Reading a minibinder's interface with a DinB family protein

The target is a DinB family protein from Bacillales, or possibly one domain of it.

Target sequence: MEKLEYEWVKQTRQILLDQCKELNEDDFTKEFEFGFQSIRDSLVHVAGCYHAWLGSFVLSETSSPLLTKEVLNTMQVDDIKRYFEQADRYVEKVFEQFTDKFDESIEKELAWRANSGLIRKTPRQLLVHSITHESHHKGQIVAMLRLLGHTPKNTDILGLSAKELTK

The starting binder, 73 residues long: GKEELRARMFAELEKIMEEENARAEAAGRSDLDFVQAKKILKKAAERWAREGVDEKFAQLAVEDFLRQLFGPQ

Modelled complex:
């Protein structure tokens, strides 16, 4: 996984975030009986995965990577974009600081969960997990959009224009 | 205070999840997912509310526990 490929992930996420910004409050916060509750909850959950594994576990830059439900309940798309921007900074730091150590295991307890026991993972595993986790939940969010009566915009990497792909 | 109460709530929620996951394993099933866990743990918040804990505080504690447990997954 390289920095250019992560740029494609960010570009496709921006398309989804821009569409979500157009939703009314009821659609944005409707809870479904699948996935991670609502579109809002799912977006925060996606970003939180980057904060937890990369910001906290790999980089040791935060001990409180996840947001409370009380905070989450106040967030709009622009707030979520800022939470993702910090997630993106963690990804950039992992590329900068861990390239030589991508396959070296890190073993420690989770800062965000008491009594986790020792967890042993590599930066490569956690970077790939975070990106594929985003794709998994993006699929659920797209399904939520359809159930609400919206036609999802194309958020596939192969849907990016030639200009977007060379950025 | 509220921090001590929240810590006791989290300890109880952890035990409930351990018991439910052990029950699932004994039956040859996977660990509970977020949807299954939420349904079970919501009952704990209802019980605490009947015991006099503030209902909103109990509900938020369960939600925060679920996010800590499933947030990176």
């Amino acid at each position: 996984m390289e920095k250019l490929e992560y740029e494609w992930v960010k570009q496709t996420r921006q398309i989804l975030l821009d569409q979500c910004k157009e939703l009314n409050e009821d659609d944005f916060t409707k809870e479904f009986e699948f996935g991670f509750q609502s579109i809002r909850d799912s977006l925060v959950h996606v970003a939180g995965c980057y904060h937890a594994w990369l910001g906290s576990f790999v980089l040791s830059e935060t001990s409180s990577p996840l947001l409370t439900k009380e905070v989450l309940n106040t967030m709009q798309v622009d707030d979520i974009k800022r939470y993702f921007e910090q997630a993106d900074r963690y990804v950039e730091k992992v590329f900068e600081q861990f390239t030589d150590k991508f396959d070296e295991s890190i073993e420690k307890e989770l800062a965000w969960r008491a009594n986790s026991g020792l967890i042993r993972k590599t930066p490569r595993q956690l970077l790939v997990h975070s990106i594929t986790h985003e794709s998994h939940h993006k699929g659920q969010i797209v399904a939520m959009l359809r159930l609400l009566g919206h036609t999802p915009k194309n958020t596939d990497i192969l849907g990016l224009s030639a200009k977007e792909l060379t950025k | 205070g509220k921090e001590e109460l929240r810590a006791r709530m989290f300890a109880e929620l952890e035990k409930i999840m351990e018991e439910e996951n052990a029950r699932a394993e004994a039956a040859g099933r996977s660990d509970l997912d977020f949807v299954q866990a939420k349904k079970i743990l919501k009952k704990a918040a209802e019980r605490w509310a009947r015991e006099g804990v503030d209902e909103k505080f109990a509900q938020l504690a369960v939600e925060d526990f679920l996010r800590q447990l499933f947030g990176p997954q």

The site combines target helices, carrying Asp41, His45, Trp53, Lys69, His129 and His133, with loops carrying Phe36, Gln37, Leu66 and Trp112. The binder meets it with its second and third helices and its C-terminal tail. Every structure and binding outcome here is computed, not measured. Each mutant changes the binder and is compared with the incumbent, the best design so far.

1. What follows from Phe34→His and Lys38→Glu in helix 2, with Glu63→Phe in helix 3? Result: The mutant is predicted to bind worse. His34 keeps target Phe36 but loses Gln37, and Glu38 gives up the salt bridge to target Glu31. Phe63 adds packing against target Gln37. No single change can be blamed.

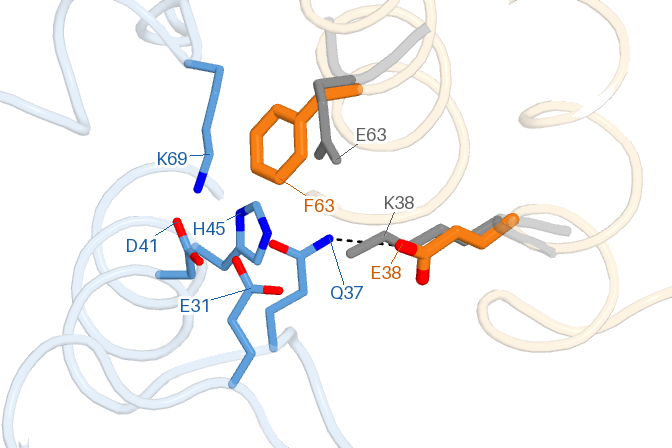
Glu63→Phe and Lys38→Glu near target Glu31, Gln37 and Lys69, with old side chains gray, new ones orange and target residues blue. These views use one predicted model apiece and draw its polar contacts as dashes; the text counts only contacts that most of the models share.

2. How does Pro72→Glu fare in the tail? Result: Predicted binding is about the same. Glutamate gains a salt bridge to target Arg113 but loses proline's packing against target Ala52 and Trp112 and its backbone hydrogen bond to Trp53. These effects may cancel.

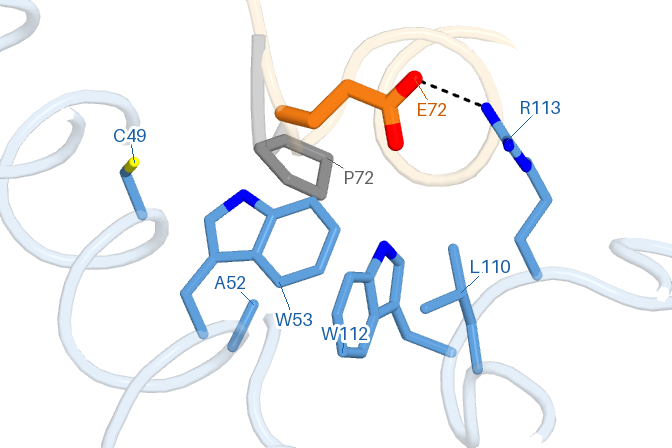
Pro72→Glu beside target Ala52, Trp53, Trp112 and Arg113.

3. What does Asp64→Glu do in helix 3? Result: This mutant is predicted to bind worse. Aspartate rests against target Thr68 and hydrogen-bonds to the backbone of target Lys69, while glutamate holds no steady contact. The extra methylene probably carries the carboxylate out of position.

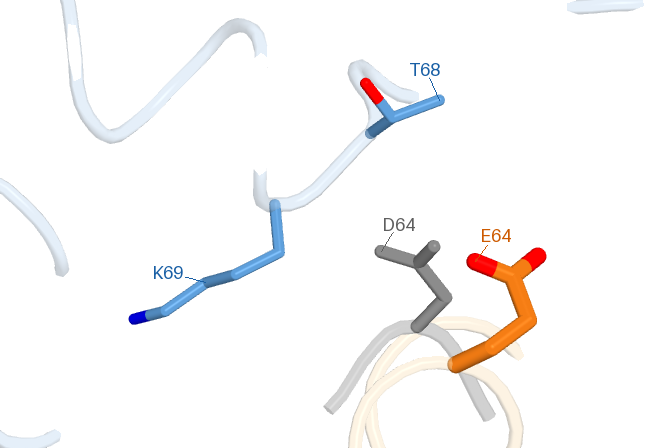
Asp64→Glu beside target Thr68 and Lys69.

4. What about Lys38→Ala, Arg67→Lys and Gly71→Ala, spread across both helices and the tail? Result: Binding is predicted to be far worse. The old residues touched target Glu31 and Gln37, Lys69, and His45, respectively. The mutant cannot be placed reliably on the target, so its contacts offer no explanation.

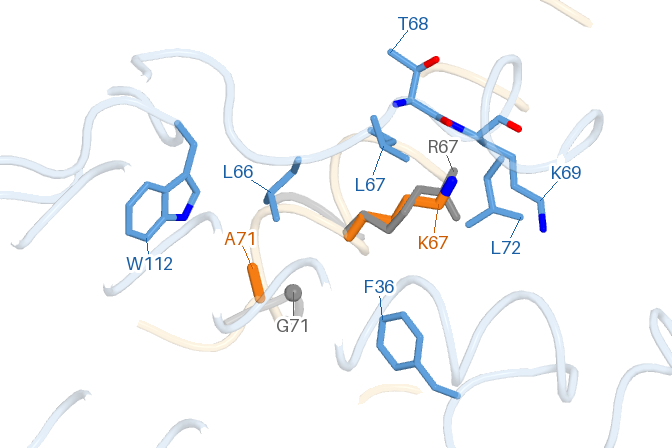
Arg67→Lys and Gly71→Ala, overlaid on the incumbent's pose, near target Phe36, Leu66, Lys69 and Trp112.

5. How does Val35→Asn in helix 2 compare? Result: Predicted binding hardly moves. Packing against target Phe34 gives way to a hydrogen bond with the backbone of target Gly35, apparently an even trade.

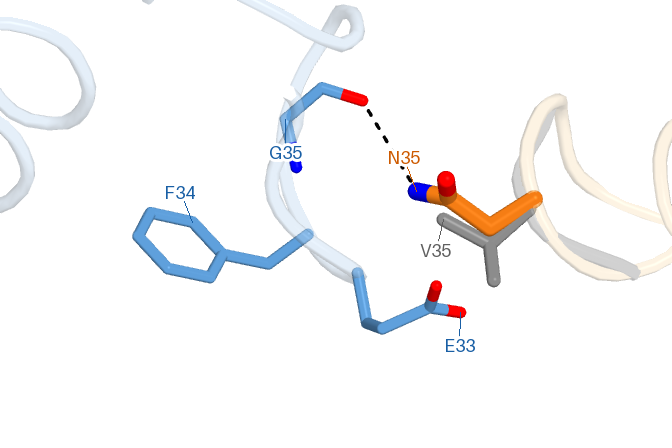
Val35→Asn beside target Glu33, Phe34 and Gly35.

6. What happens with Phe34→Ala, Arg67→Met and Phe70→Val together? Result: The combination is predicted to bind worse. Methionine removes a positive charge near target Lys69 and packs against target Thr68, Lys69 and Leu72. The smaller Ala34 and Val70 still reach target Phe36, but Ala34 loses Gln37. The individual effects cannot be separated.

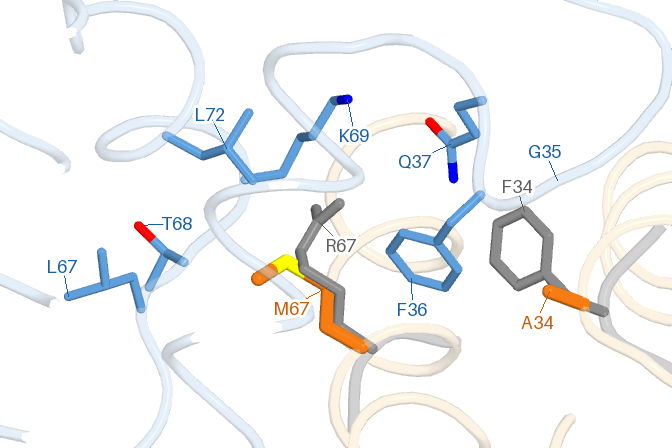
Arg67→Met and Phe34→Ala near target Phe36, Gln37, Lys69 and Leu72.

7. What is the effect of Glu63→Gly in helix 3? Result: The prediction is essentially unchanged. Glutamate lies against target Lys69, which glycine only grazes, so that contact seems to contribute little. The starting design remains the incumbent.

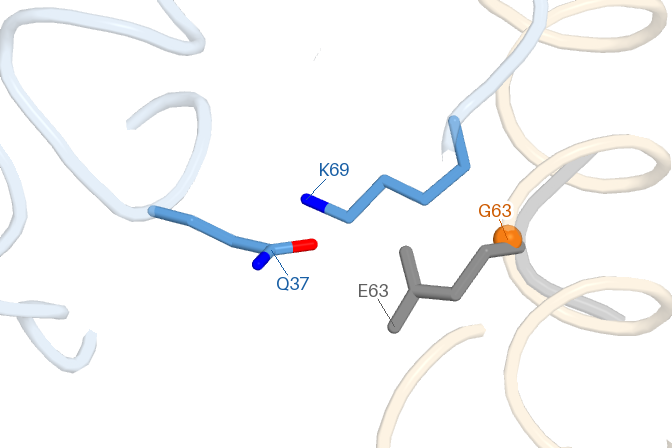
Glu63→Gly near target Gln37 and Lys69.

8. What comes of Ala58→Val and Leu69→Gln in helix 3, with Gly71→Ile in the tail? Result: The mutant is predicted to bind better and becomes the incumbent. Ile71 trades glycine's backbone hydrogen bond to target His45 for packing against target Trp53, Leu66 and Trp112, a hydrophobic patch suited to its side chain. Gln69 lies against target Arg113, which leucine scarcely reached, and bonds to it through its own backbone. Position 58 has no steady contact before or after. The three changes share the credit.

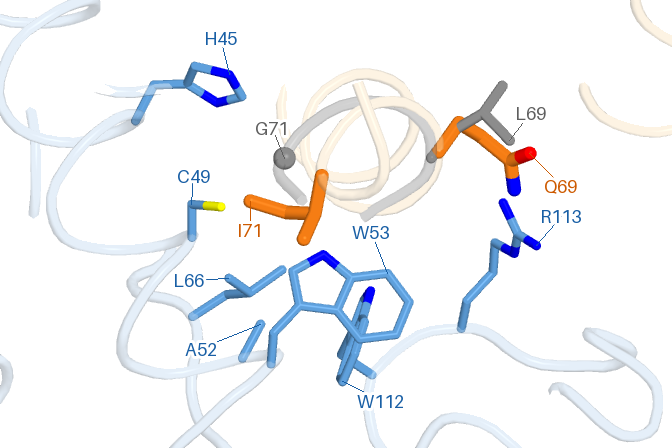
Gly71→Ile and Leu69→Gln among target Trp53, Leu66, Trp112 and Arg113.

9. How does Leu60→Val fare in helix 3? Result: It is predicted to bind far worse. Leucine packs against target Lys69 and Glu70, probably along their aliphatic stems. Valine appears too short to keep either contact.

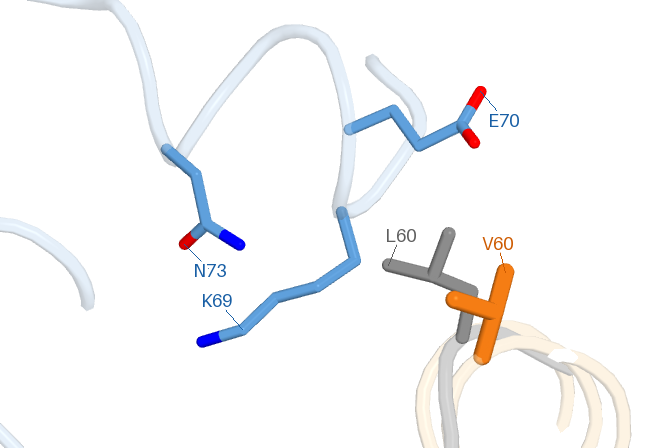
Leu60→Val beside target Lys69, Glu70 and Asn73.

10. What does Phe34→Ile do in helix 2? Result: Predicted binding is worse. Isoleucine retains target Phe36 but loses Gln37, as histidine and alanine did. A flat phenyl ring may span the pair more effectively.

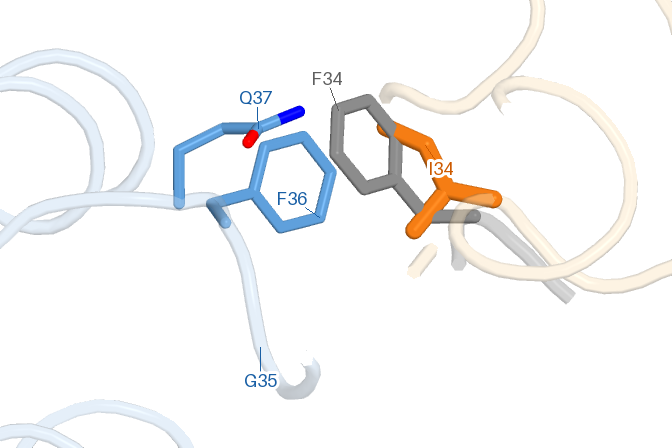
Phe34→Ile beside target Gly35, Phe36 and Gln37.

11. What about Ile71→Tyr in the tail? Result: Tyrosine is predicted to bind worse. It hydrogen-bonds to the backbone of target Val44 and His45 and packs against His45, Gly48, Cys49 and Leu66, but leaves target Trp53 and Trp112. The new polar contacts apparently do not repay the lost hydrophobic fit.

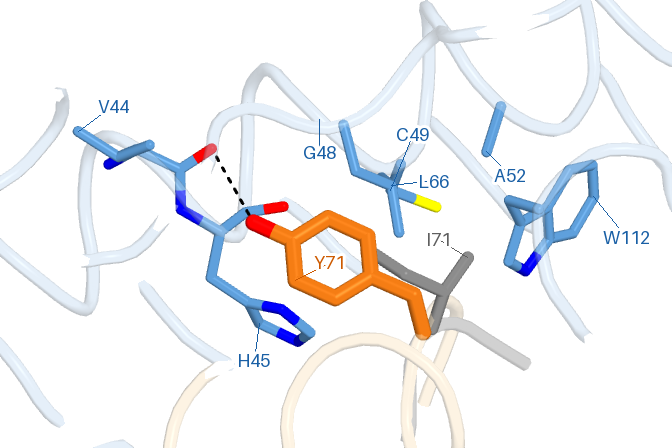
Ile71→Tyr among target Val44, His45, Cys49, Leu66 and Trp112.

12. How does Phe70→Leu compare, at the end of helix 3? Result: This mutant is predicted to bind better, and Leu70 is carried forward. Phenylalanine packed against target Phe36, whereas leucine only brushes target Phe36 and His45. The backbone of binder Gln73 gains a hydrogen bond to target His137, but that also appeared in worse mutants. The contacts leave the gain unexplained.

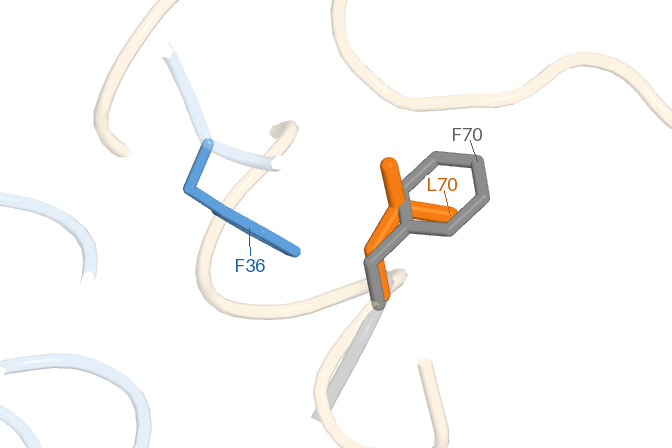
Phe70→Leu beside target Phe36.

13. What follows from Leu70→Ile? Result: The isomer is predicted to bind far worse. It packs against target Phe36, but binder Ile71 loses target Trp53, and binder Val35 loses target Glu33 and Gln37. Branching next to the backbone may disturb the helix end and shift the interface.

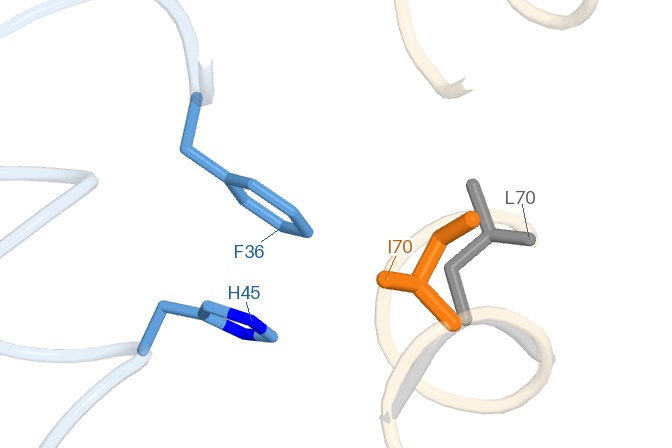
Leu70→Ile near target Phe36 and His45.

14. What happens with Leu60→Phe in helix 3? Result: The model predicts worse binding. The ring still packs against target Lys69 and Glu70, and new polar contacts appear elsewhere, so lost contacts are not the explanation. Given the valine result, this spot may need both leucine's reach and its shape.

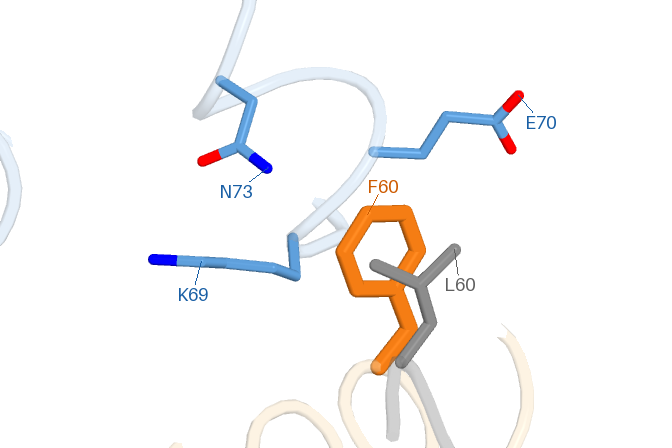
Leu60→Phe beside target Lys69, Glu70 and Asn73.

15. What is the effect of Pro72→Asp in the tail? Result: The mutant is predicted to bind better and takes over as incumbent. Proline by now only skims target Trp53, His129 and His133. Aspartate packs against Trp53 and His129 and hydrogen-bonds to both, although binder Ile71 loses Trp53. A short carboxylate seems well placed for these ring nitrogens. The longer glutamate brought no gain, though it was tried in a different tail.

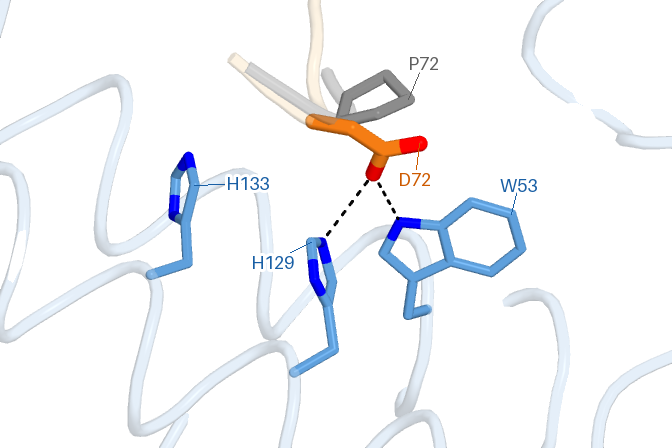
Pro72→Asp beside target Trp53, His129 and His133.

16. How does Phe34→Trp fare in helix 2? Result: Binding is predicted to be worse. Tryptophan keeps target Phe36 and Gln37, but neighbouring binder Val35 loses target Glu33, Phe34 and Gln37. The larger ring may push the helix away from this loop.

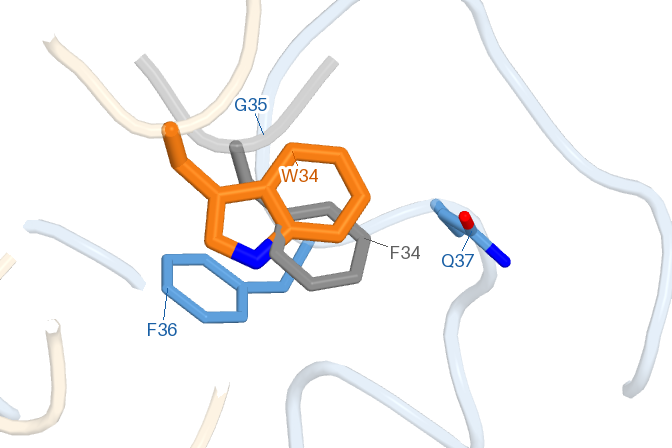
Phe34→Trp beside target Gly35, Phe36 and Gln37.

17. What does Arg67→Lys do by itself in helix 3? Result: Lysine is predicted to bind worse. Both residues form a salt bridge with target Asp41 and sit near the like charge of target Lys69, but only arginine packs against target Leu72. Binder Lys39 also loses its salt bridge to target Glu33. Charge alone seems insufficient here.

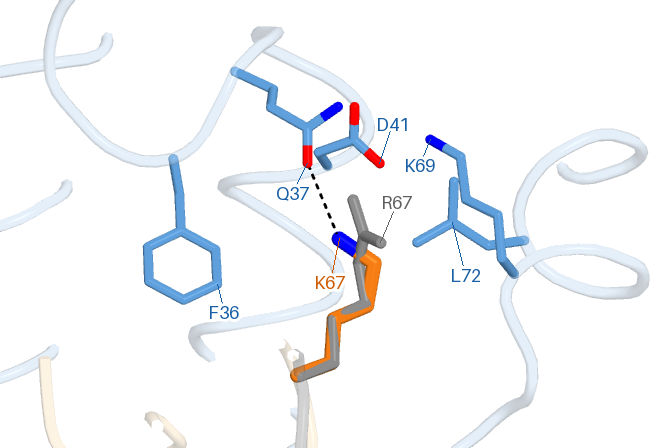
Arg67→Lys among target Asp41, Lys69 and Leu72.

18. And Arg67→Tyr? Result: Predicted binding is about level, and Arg67 stays. Tyrosine replaces the salt bridge to target Asp41 with a hydrogen bond, keeps target Leu72, adds target Phe36 and removes the like-charge pairing. A flat group that bonds to Asp41 while reaching Leu72 may be what matters.

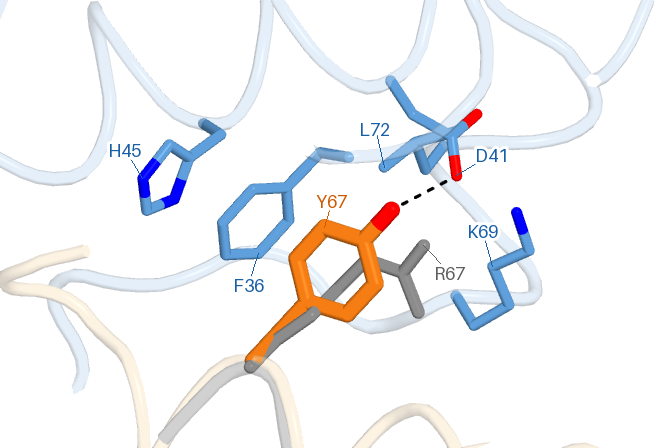
Arg67→Tyr among target Phe36, Asp41, Lys69 and Leu72.

19. What comes of Gln68→Phe in helix 3? Result: There is no clear change in predicted binding, and Gln68 stays. Both side chains pack against target Leu66, and the ring finds no new partner.

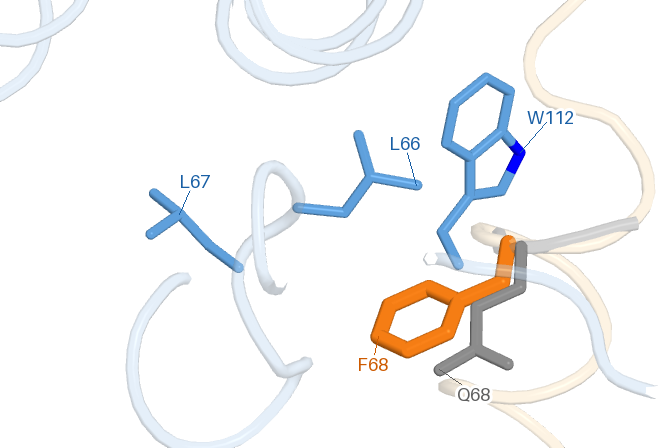
Gln68→Phe near target Leu66, Leu67 and Trp112.

The best design is mutant 15, which carries Ala58→Val, Leu69→Gln, Phe70→Leu, Gly71→Ile and Pro72→Asp. It is predicted to bind far better than the starting design, with a confidently modelled interface.

Final sequence: GKEELRARMFAELEKIMEEENARAEAAGRSDLDFVQAKKILKKAAERWAREGVDEKFVQLAVEDFLRQQLIDQ

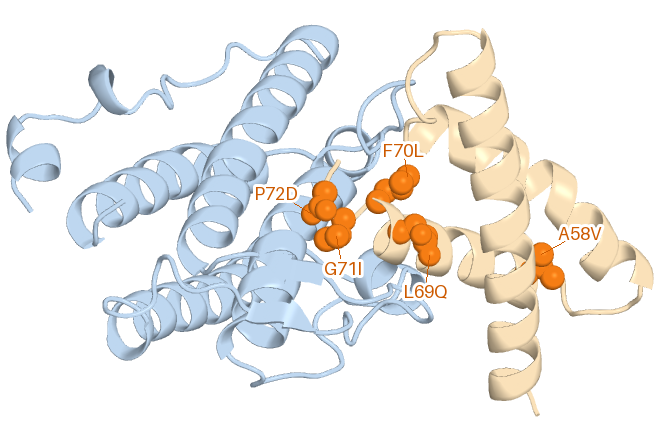
The final complex, with the target pale blue, the binder pale orange and side chains that differ from the start as orange spheres.

For this target, the predictions favor a tail with a branched hydrophobic residue at 71, against target Gly48, Cys49, Leu66 and Trp112, and a short acid at 72, bonding to target Trp53 and His129. The backbone of binder Gln73 meets target His133 and His137.

In helix 3 they favor leucine at 60, against target Lys69 and Glu70, aspartate at 64, bonding to the target backbone, and leucine at 70. Position 67 takes arginine or tyrosine, bridging target Asp41 and Leu72. In helix 2 they favor phenylalanine at 34, against target Phe36 and Gln37. Binder Lys38 and Lys39 pair with target Glu31 and Glu33, though neither was tested alone. Positions 35, 63 and 68 tolerate the single changes tried.

The predictions argue against isoleucine or tryptophan at 34, valine or phenylalanine at 60, glutamate at 64, lysine at 67, isoleucine at 70 and tyrosine at 71. Most of these keep the chemical class of the residue they replace, which suggests that length and shape count here as much as charge or hydrophobicity.